Side-chain recognition between a minibinder and Endonuclease V

The target, Endonuclease V from unclassified Theionarchaea (possibly a single domain): MSRKGGERFQTLLSEYVMEVDNFESIETLAGVDVSYKGSDASAASVVMDLKGSVIQETVWKGRPSYRYVSSFFALREFPLIYNVLRSVEFDLLFVHGHGRAHPRRFGLACHTGLYFGKPTIGVAGRKLIGEYEPFEKWTYLFDGNSIIGAVLRTHAQMNPIFVSVGHMISLDSAVECTFKNVKSHRFPEVLRLAHLASKKHLSSSCI

The starting binder, 67 residues long: NKELLKEMFDQFHLVSEIFVENKTTVTLGGKTIEIDLEDPTPEAQKKADEALDQIMERMFEIKEAMQ

The site is largely helical. The target's N-terminal helix presents nonpolar surface at Phe9, Leu12, Leu13 and Tyr16, flanked by the charges of Arg8 and Glu15. Other target helices contribute Leu75, Phe78, Pro79, Tyr82, His111, Leu114 and Tyr115, while loops supply Met1, Ser2, Ser65 and Tyr66. The binder meets this surface mainly with two helices.

All structures and outcomes here are computed predictions, and no binding has been measured. Each round edits the best design so far, called the incumbent, and is judged against it.

Round 1. The edit is tyrosine in place of Met59, which lies in the binder's second helix against target Phe9, Leu12 and Leu13. With tyrosine there, the binder is predicted to bind far worse, and the starting design stands. No reliable bound arrangement emerges. A plausible reason is that flexible methionine fits a nonpolar patch that cannot accommodate a rigid ring with a polar tip.

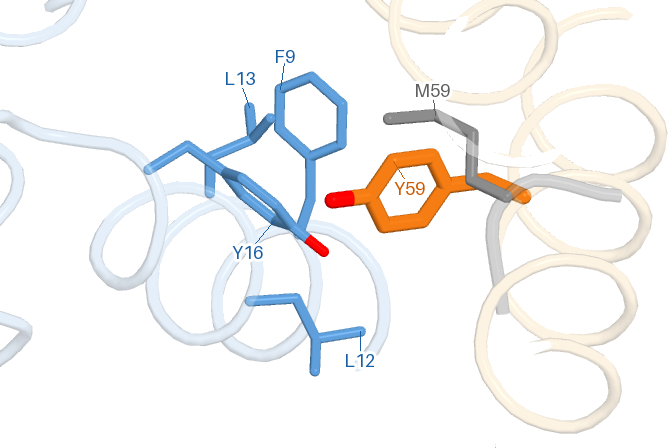
Tyrosine (orange) in place of binder Met59 (gray), with target Phe9, Leu12, Leu13 and Tyr16 in blue. In every panel, a dashed line is a polar contact in that particular model; the text goes by what most predictions agree on, which may be fewer bonds.

Round 2. Valine goes in place of binder Phe9, a first-helix residue touching target Tyr16 and Leu114. In its presence, modelled binding appears about the same, and the incumbent stays. Valine makes no consistent contact, binder Met8 leaves target Leu12, and binder Asn22 loses its hydrogen bond to target Ser65. These contacts seem to contribute little.

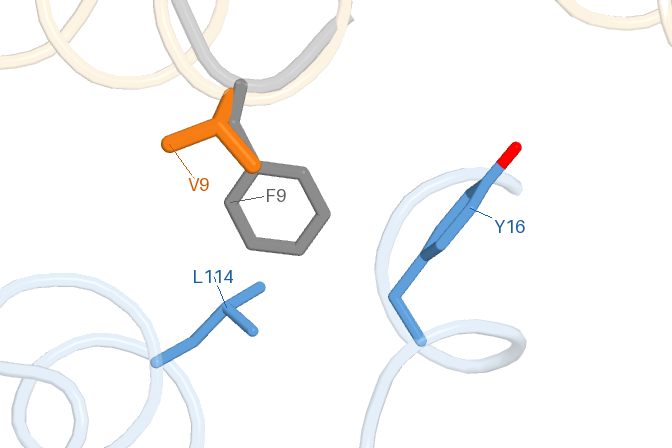
Valine in place of binder Phe9, with target Tyr16 and Leu114.

Round 3. The edit is arginine in place of Phe12, whose ring projects from the first helix among target Phe9, Leu13, His111, Leu114 and Tyr115. The variant shows greatly reduced predicted binding and is set aside. It cannot be placed on the target with confidence, probably because burying a charge in this mostly nonpolar pocket is costly.

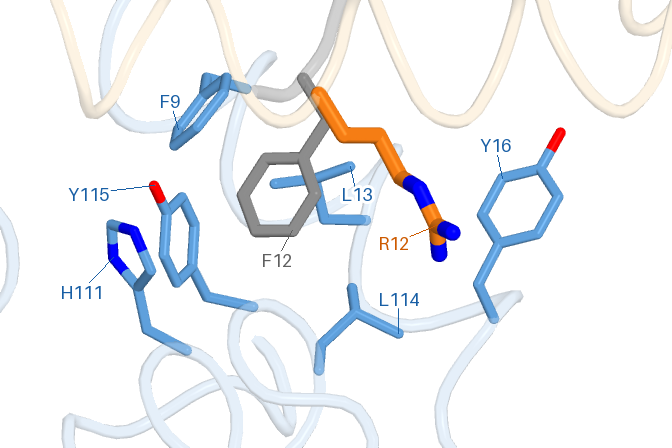
Arginine in place of binder Phe12, with target Phe9, Leu13, Tyr16, His111, Leu114 and Tyr115.

Round 4. The second helix takes methionine in place of Leu52, which touches target Met1 and Tyr66, and tyrosine in place of Phe60, which touches target Arg8 and Leu12. Under these edits, computed affinity goes up, and the variant becomes the incumbent. Met52 retains only the Met1 contact, while Tyr60 keeps both partners and adds a hydrogen bond to the Arg8 backbone. Elsewhere, binder Phe12 reaches target Phe106, binder Ser16 meets target Phe78, and binder Glu17 hydrogen-bonds to target Tyr115. Adding a hydroxyl without sacrificing ring packing may help, but neither edit can be credited alone.

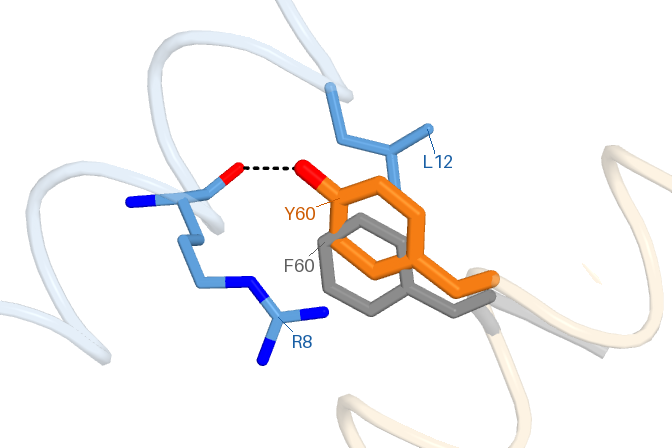
Tyrosine in place of binder Phe60, with target Arg8 and Leu12.

Round 5. Glutamine goes in place of binder Phe12, which fills the pocket between target Phe9 and Tyr115. Against the incumbent, the edit likely loses heavily on predicted binding, and it is dropped. Glutamine touches target Leu13 and Tyr115 and hydrogen-bonds to the backbone and side chain of His111, but gives up Phe9, Phe106 and Leu114. Binder Glu17 also loses target Tyr115. The new hydrogen bonds apparently cannot repay the loss of a buried ring.

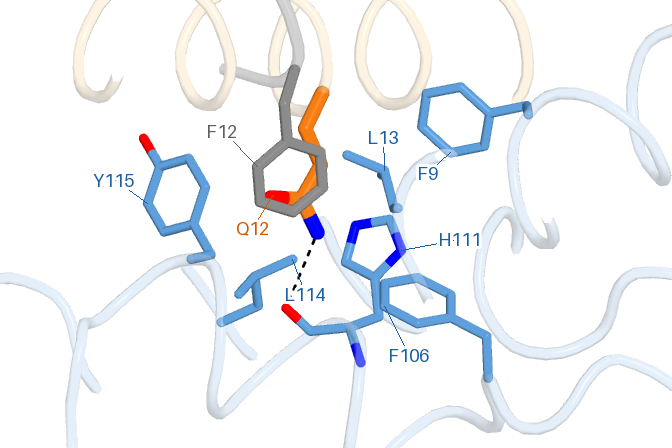
Glutamine in place of binder Phe12, with target Phe9, Leu13, Phe106, His111, Leu114 and Tyr115.

Round 6. The first helix takes isoleucine in place of Val15, which touches target Phe9, and histidine in place of Val20, which rests on target Phe78, Pro79 and Tyr82. As a result, predicted affinity decreases, and neither edit is kept. Ile15 adds target Met1, while His20 trades Pro79 for target Tyr115. The contacts gained by binder Phe12 and Ser16 in round 4 disappear. Extra bulk may disturb the seating of the helix, though either edit could be responsible.

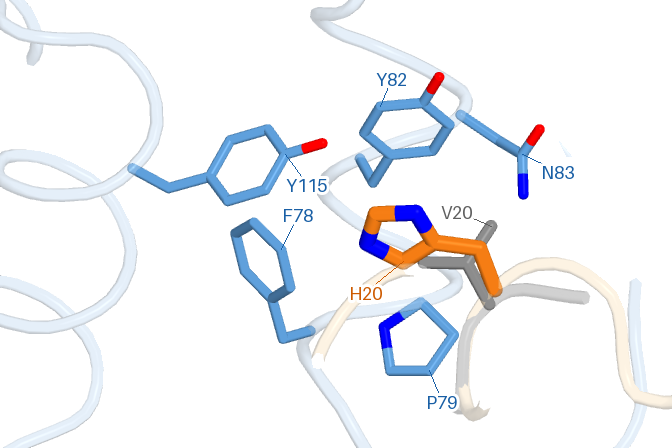
Histidine in place of binder Val20, with target Phe78, Pro79, Tyr82, Asn83 and Tyr115.

Round 7. The edit is valine in place of Met56, a second-helix residue lying against target Arg8 and Phe9 in the incumbent. With valine there, the binder is expected to bind far better, and the edit is carried forward. Valine keeps the same partners, and Leu37 in a binder loop now meets target Tyr66. A shorter side chain may let the surfaces settle together, but the contacts alone do not explain so large a gain.

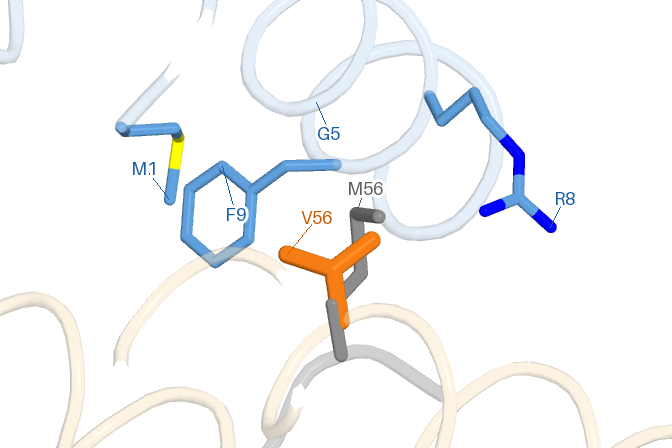
Valine in place of binder Met56, with target Met1, Gly5, Arg8 and Phe9.

Round 8. Isoleucine goes in place of binder Val20, which touches target Phe78, Pro79 and Tyr82, and tryptophan in place of second-helix Ala48, which only grazes target Met1. In their presence, modelled binding appears diminished, and the incumbent stays. Ile20 loses Phe78, Trp48 merely brushes target Met1 and Val69, and binder Leu37 leaves target Tyr66. The added volume seems to buy no useful packing, although the two effects cannot be separated.

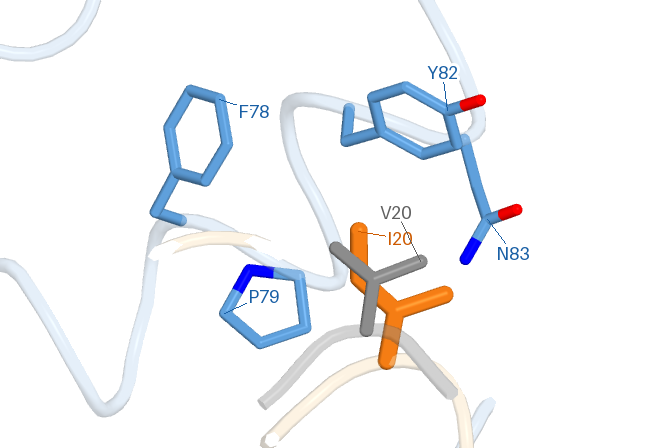
Isoleucine in place of binder Val20, with target Phe78, Pro79, Tyr82 and Asn83.

Round 9. The edit is glutamate in place of Asp49, which hydrogen-bonds from the second helix to target Tyr66 and the backbone of target Met1. The variant shows reduced predicted binding and is not kept. Glutamate still touches Met1 but makes neither bond, and binder Phe19, Val20 and Leu37 lose some packing. Since the charge is unchanged, the extra methylene probably carries the carboxylate out of position.

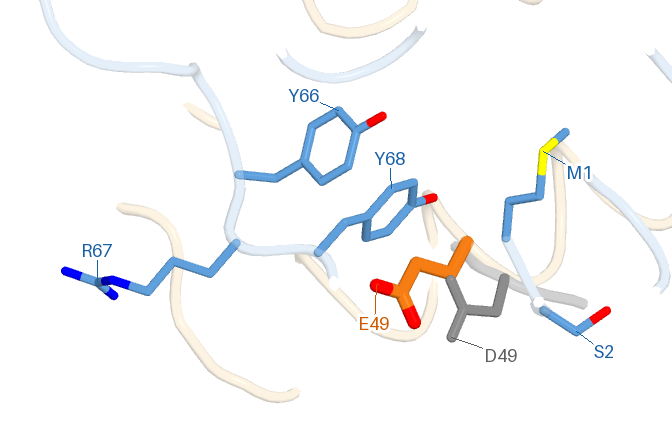
Glutamate in place of binder Asp49, with target Met1, Ser2, Tyr66, Arg67 and Tyr68.

Round 10. Valine goes in place of first-helix Leu5, which touches target Tyr16, and proline in place of second-helix Glu57, which forms a salt bridge with target Arg8. Under these edits, computed affinity goes down sharply, and both are discarded. No dependable complex is predicted. Proline removes the charge and tends to break helices, making it the likelier cause, but the shorter valine may contribute.

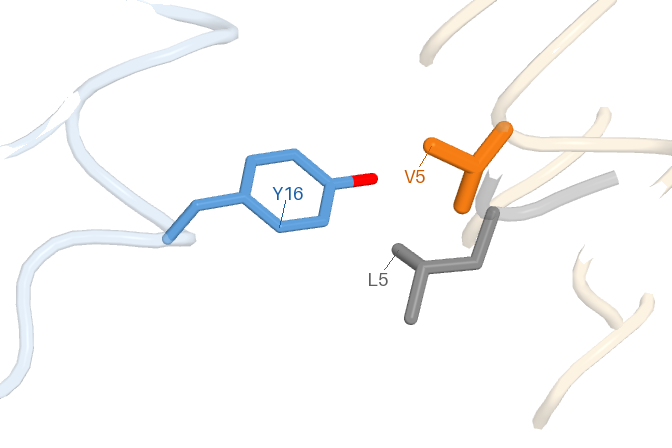
Valine in place of binder Leu5, with target Tyr16, the variant being overlaid on the earlier design's pose.

Round 11. The first helix takes leucine in place of Met8, which touches target Leu12 and Tyr16, and serine in place of His13, which rests on target Tyr115. Against the incumbent, the pair likely ties on predicted binding and is not adopted. Leu8 preserves both contacts, while Ser13 scarcely reaches Tyr115. Both edits seem tolerated, unless their effects cancel.

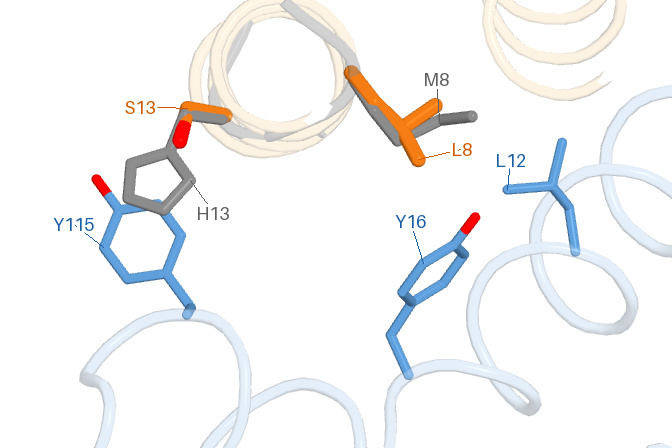
Leucine in place of binder Met8 and serine in place of binder His13, with target Leu12, Tyr16 and Tyr115.

Round 12. The edit is leucine in place of binder His13, the neighbor of target Tyr115. As a result, predicted affinity decreases, and histidine stays. Leucine still lies against Tyr115, and binder Asp53 gains target Met1, but binder Val20 and Leu37 lose target Phe78 and Tyr66, respectively. Given the apparent tolerance of serine, this position may prefer a polar side chain.

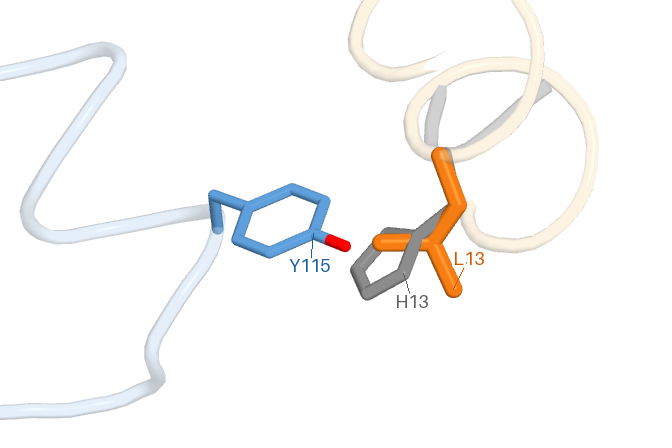
Leucine in place of binder His13, with target Tyr115.

Round 13. Valine goes in place of binder Phe12, which contacts target Phe9, Leu13, His111, Leu114 and Tyr115. With this edit, the binder is predicted to bind far worse, and the incumbent stands. Valine reaches only Leu13, and new contacts from binder Gln45 and Met66 to target Tyr68 and Tyr16 do not compensate. Nonpolar character alone seems insufficient without the ring's size and shape.

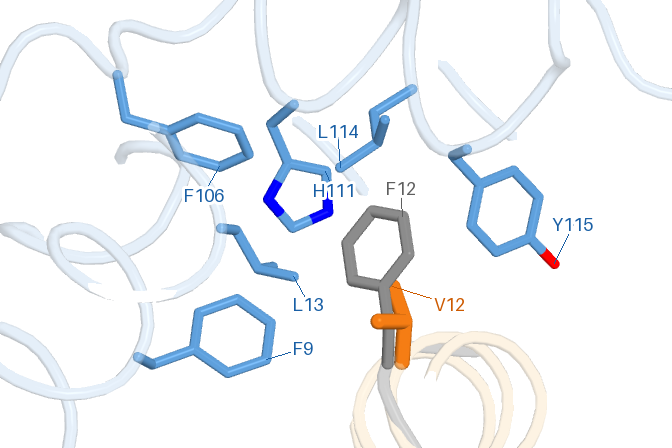
Valine in place of binder Phe12, with target Phe9, Leu13, Phe106, His111, Leu114 and Tyr115.

Round 14. The edit is methionine in place of Phe19, which sits late in the first helix against target Tyr66 and Leu75. In its presence, modelled binding appears greatly diminished, and phenylalanine is retained. Met19 touches target Tyr66 and Val69, and its backbone hydrogen-bonds to that of target Ser65. The whole binder shifts, drawing its Met8 and Phe9 off target Tyr16. The ring probably helps hold the helix in register.

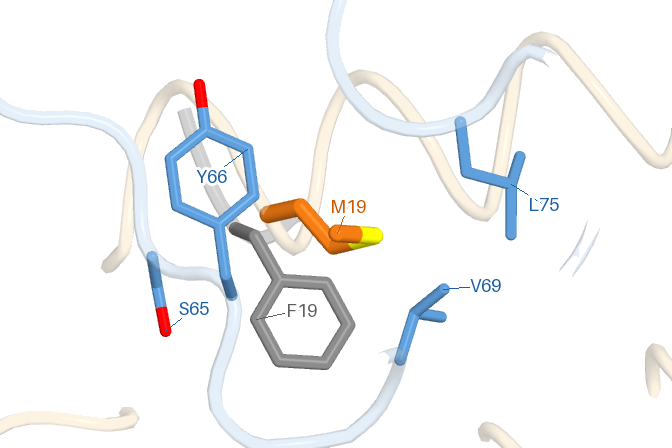
Methionine in place of binder Phe19, with target Ser65, Tyr66, Val69 and Leu75, the old binder being overlaid on the new pose.

Round 15. Histidine goes in place of binder Tyr60, which lies against target Arg8 and Leu12 and hydrogen-bonds to the Arg8 backbone. The variant shows reduced predicted binding and is set aside. Histidine keeps both neighbors but loses the bond, and binder Phe19, Val20 and Val56 shed some packing. The smaller ring is probably too short to reach the backbone as tyrosine does.

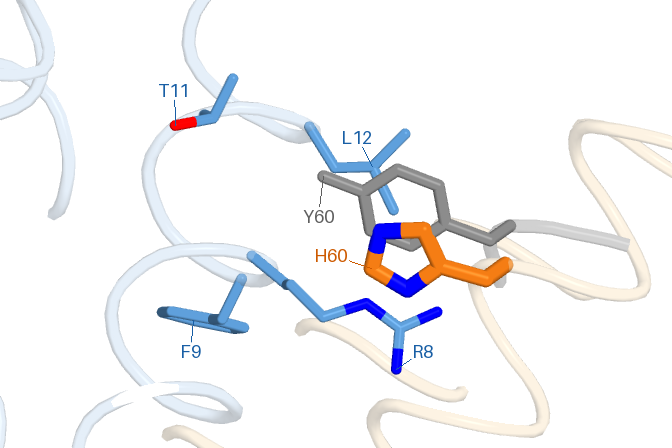
Histidine in place of binder Tyr60, with target Arg8, Phe9, Thr11 and Leu12.

Round 16. The edit is threonine in place of binder Val56, which touches target Arg8 and Phe9. Under this edit, computed affinity holds roughly steady, and valine stays. Threonine makes the same contacts. Both residues are small and branched at the beta carbon, unlike methionine, so shape appears to matter more here than polarity.

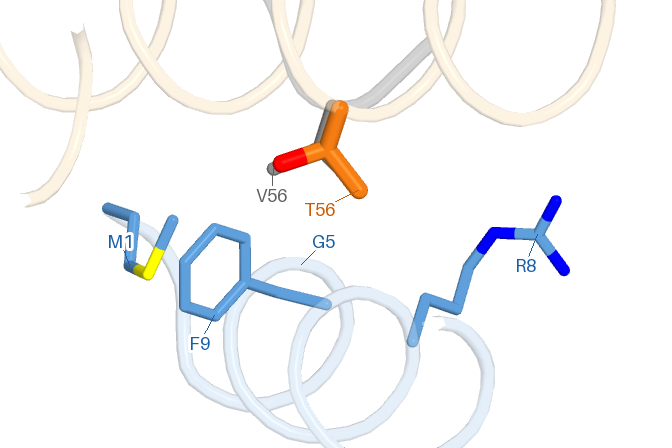
Threonine in place of binder Val56, with target Met1, Gly5, Arg8 and Phe9.

The best design overall is that of round 7, which carries Met52, Val56 and Tyr60 and is predicted to bind far better than the start, with a confidently modelled interface. Its sequence is: NKELLKEMFDQFHLVSEIFVENKTTVTLGGKTIEIDLEDPTPEAQKKADEAMDQIVERMYEIKEAMQ

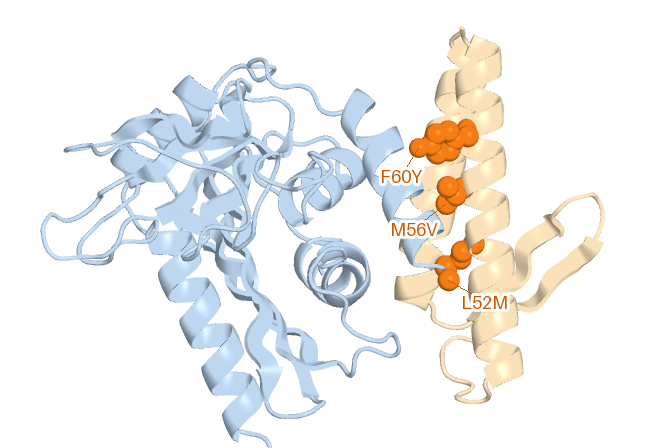
The final complex, with the target pale blue, the binder pale orange and the side chains that differ from the start as orange spheres.

On the binder's first helix, the predictions favor two aromatic anchors: Phe12 in the pocket formed by target Phe9, Leu13, His111, Leu114 and Tyr115, and Phe19 against target Tyr66 and Leu75. On the second, they favor a short carboxylate at 49, a small branched residue at 56, flexible nonpolar methionine at 59, and tyrosine at 60 to reach the backbone of target Arg8. Binder position 9 tolerates valine, while leucine at 8 and serine at 13 are tolerated together.

The predictions disfavor a charged, polar or small residue at binder position 12, leucine at 13, methionine at 19 or 56, glutamate at 49, tyrosine at 59 and histidine at 60. On the weaker evidence of paired edits, they also favor keeping Val20 small and retaining Glu57, with its salt bridge, over a proline within the helix.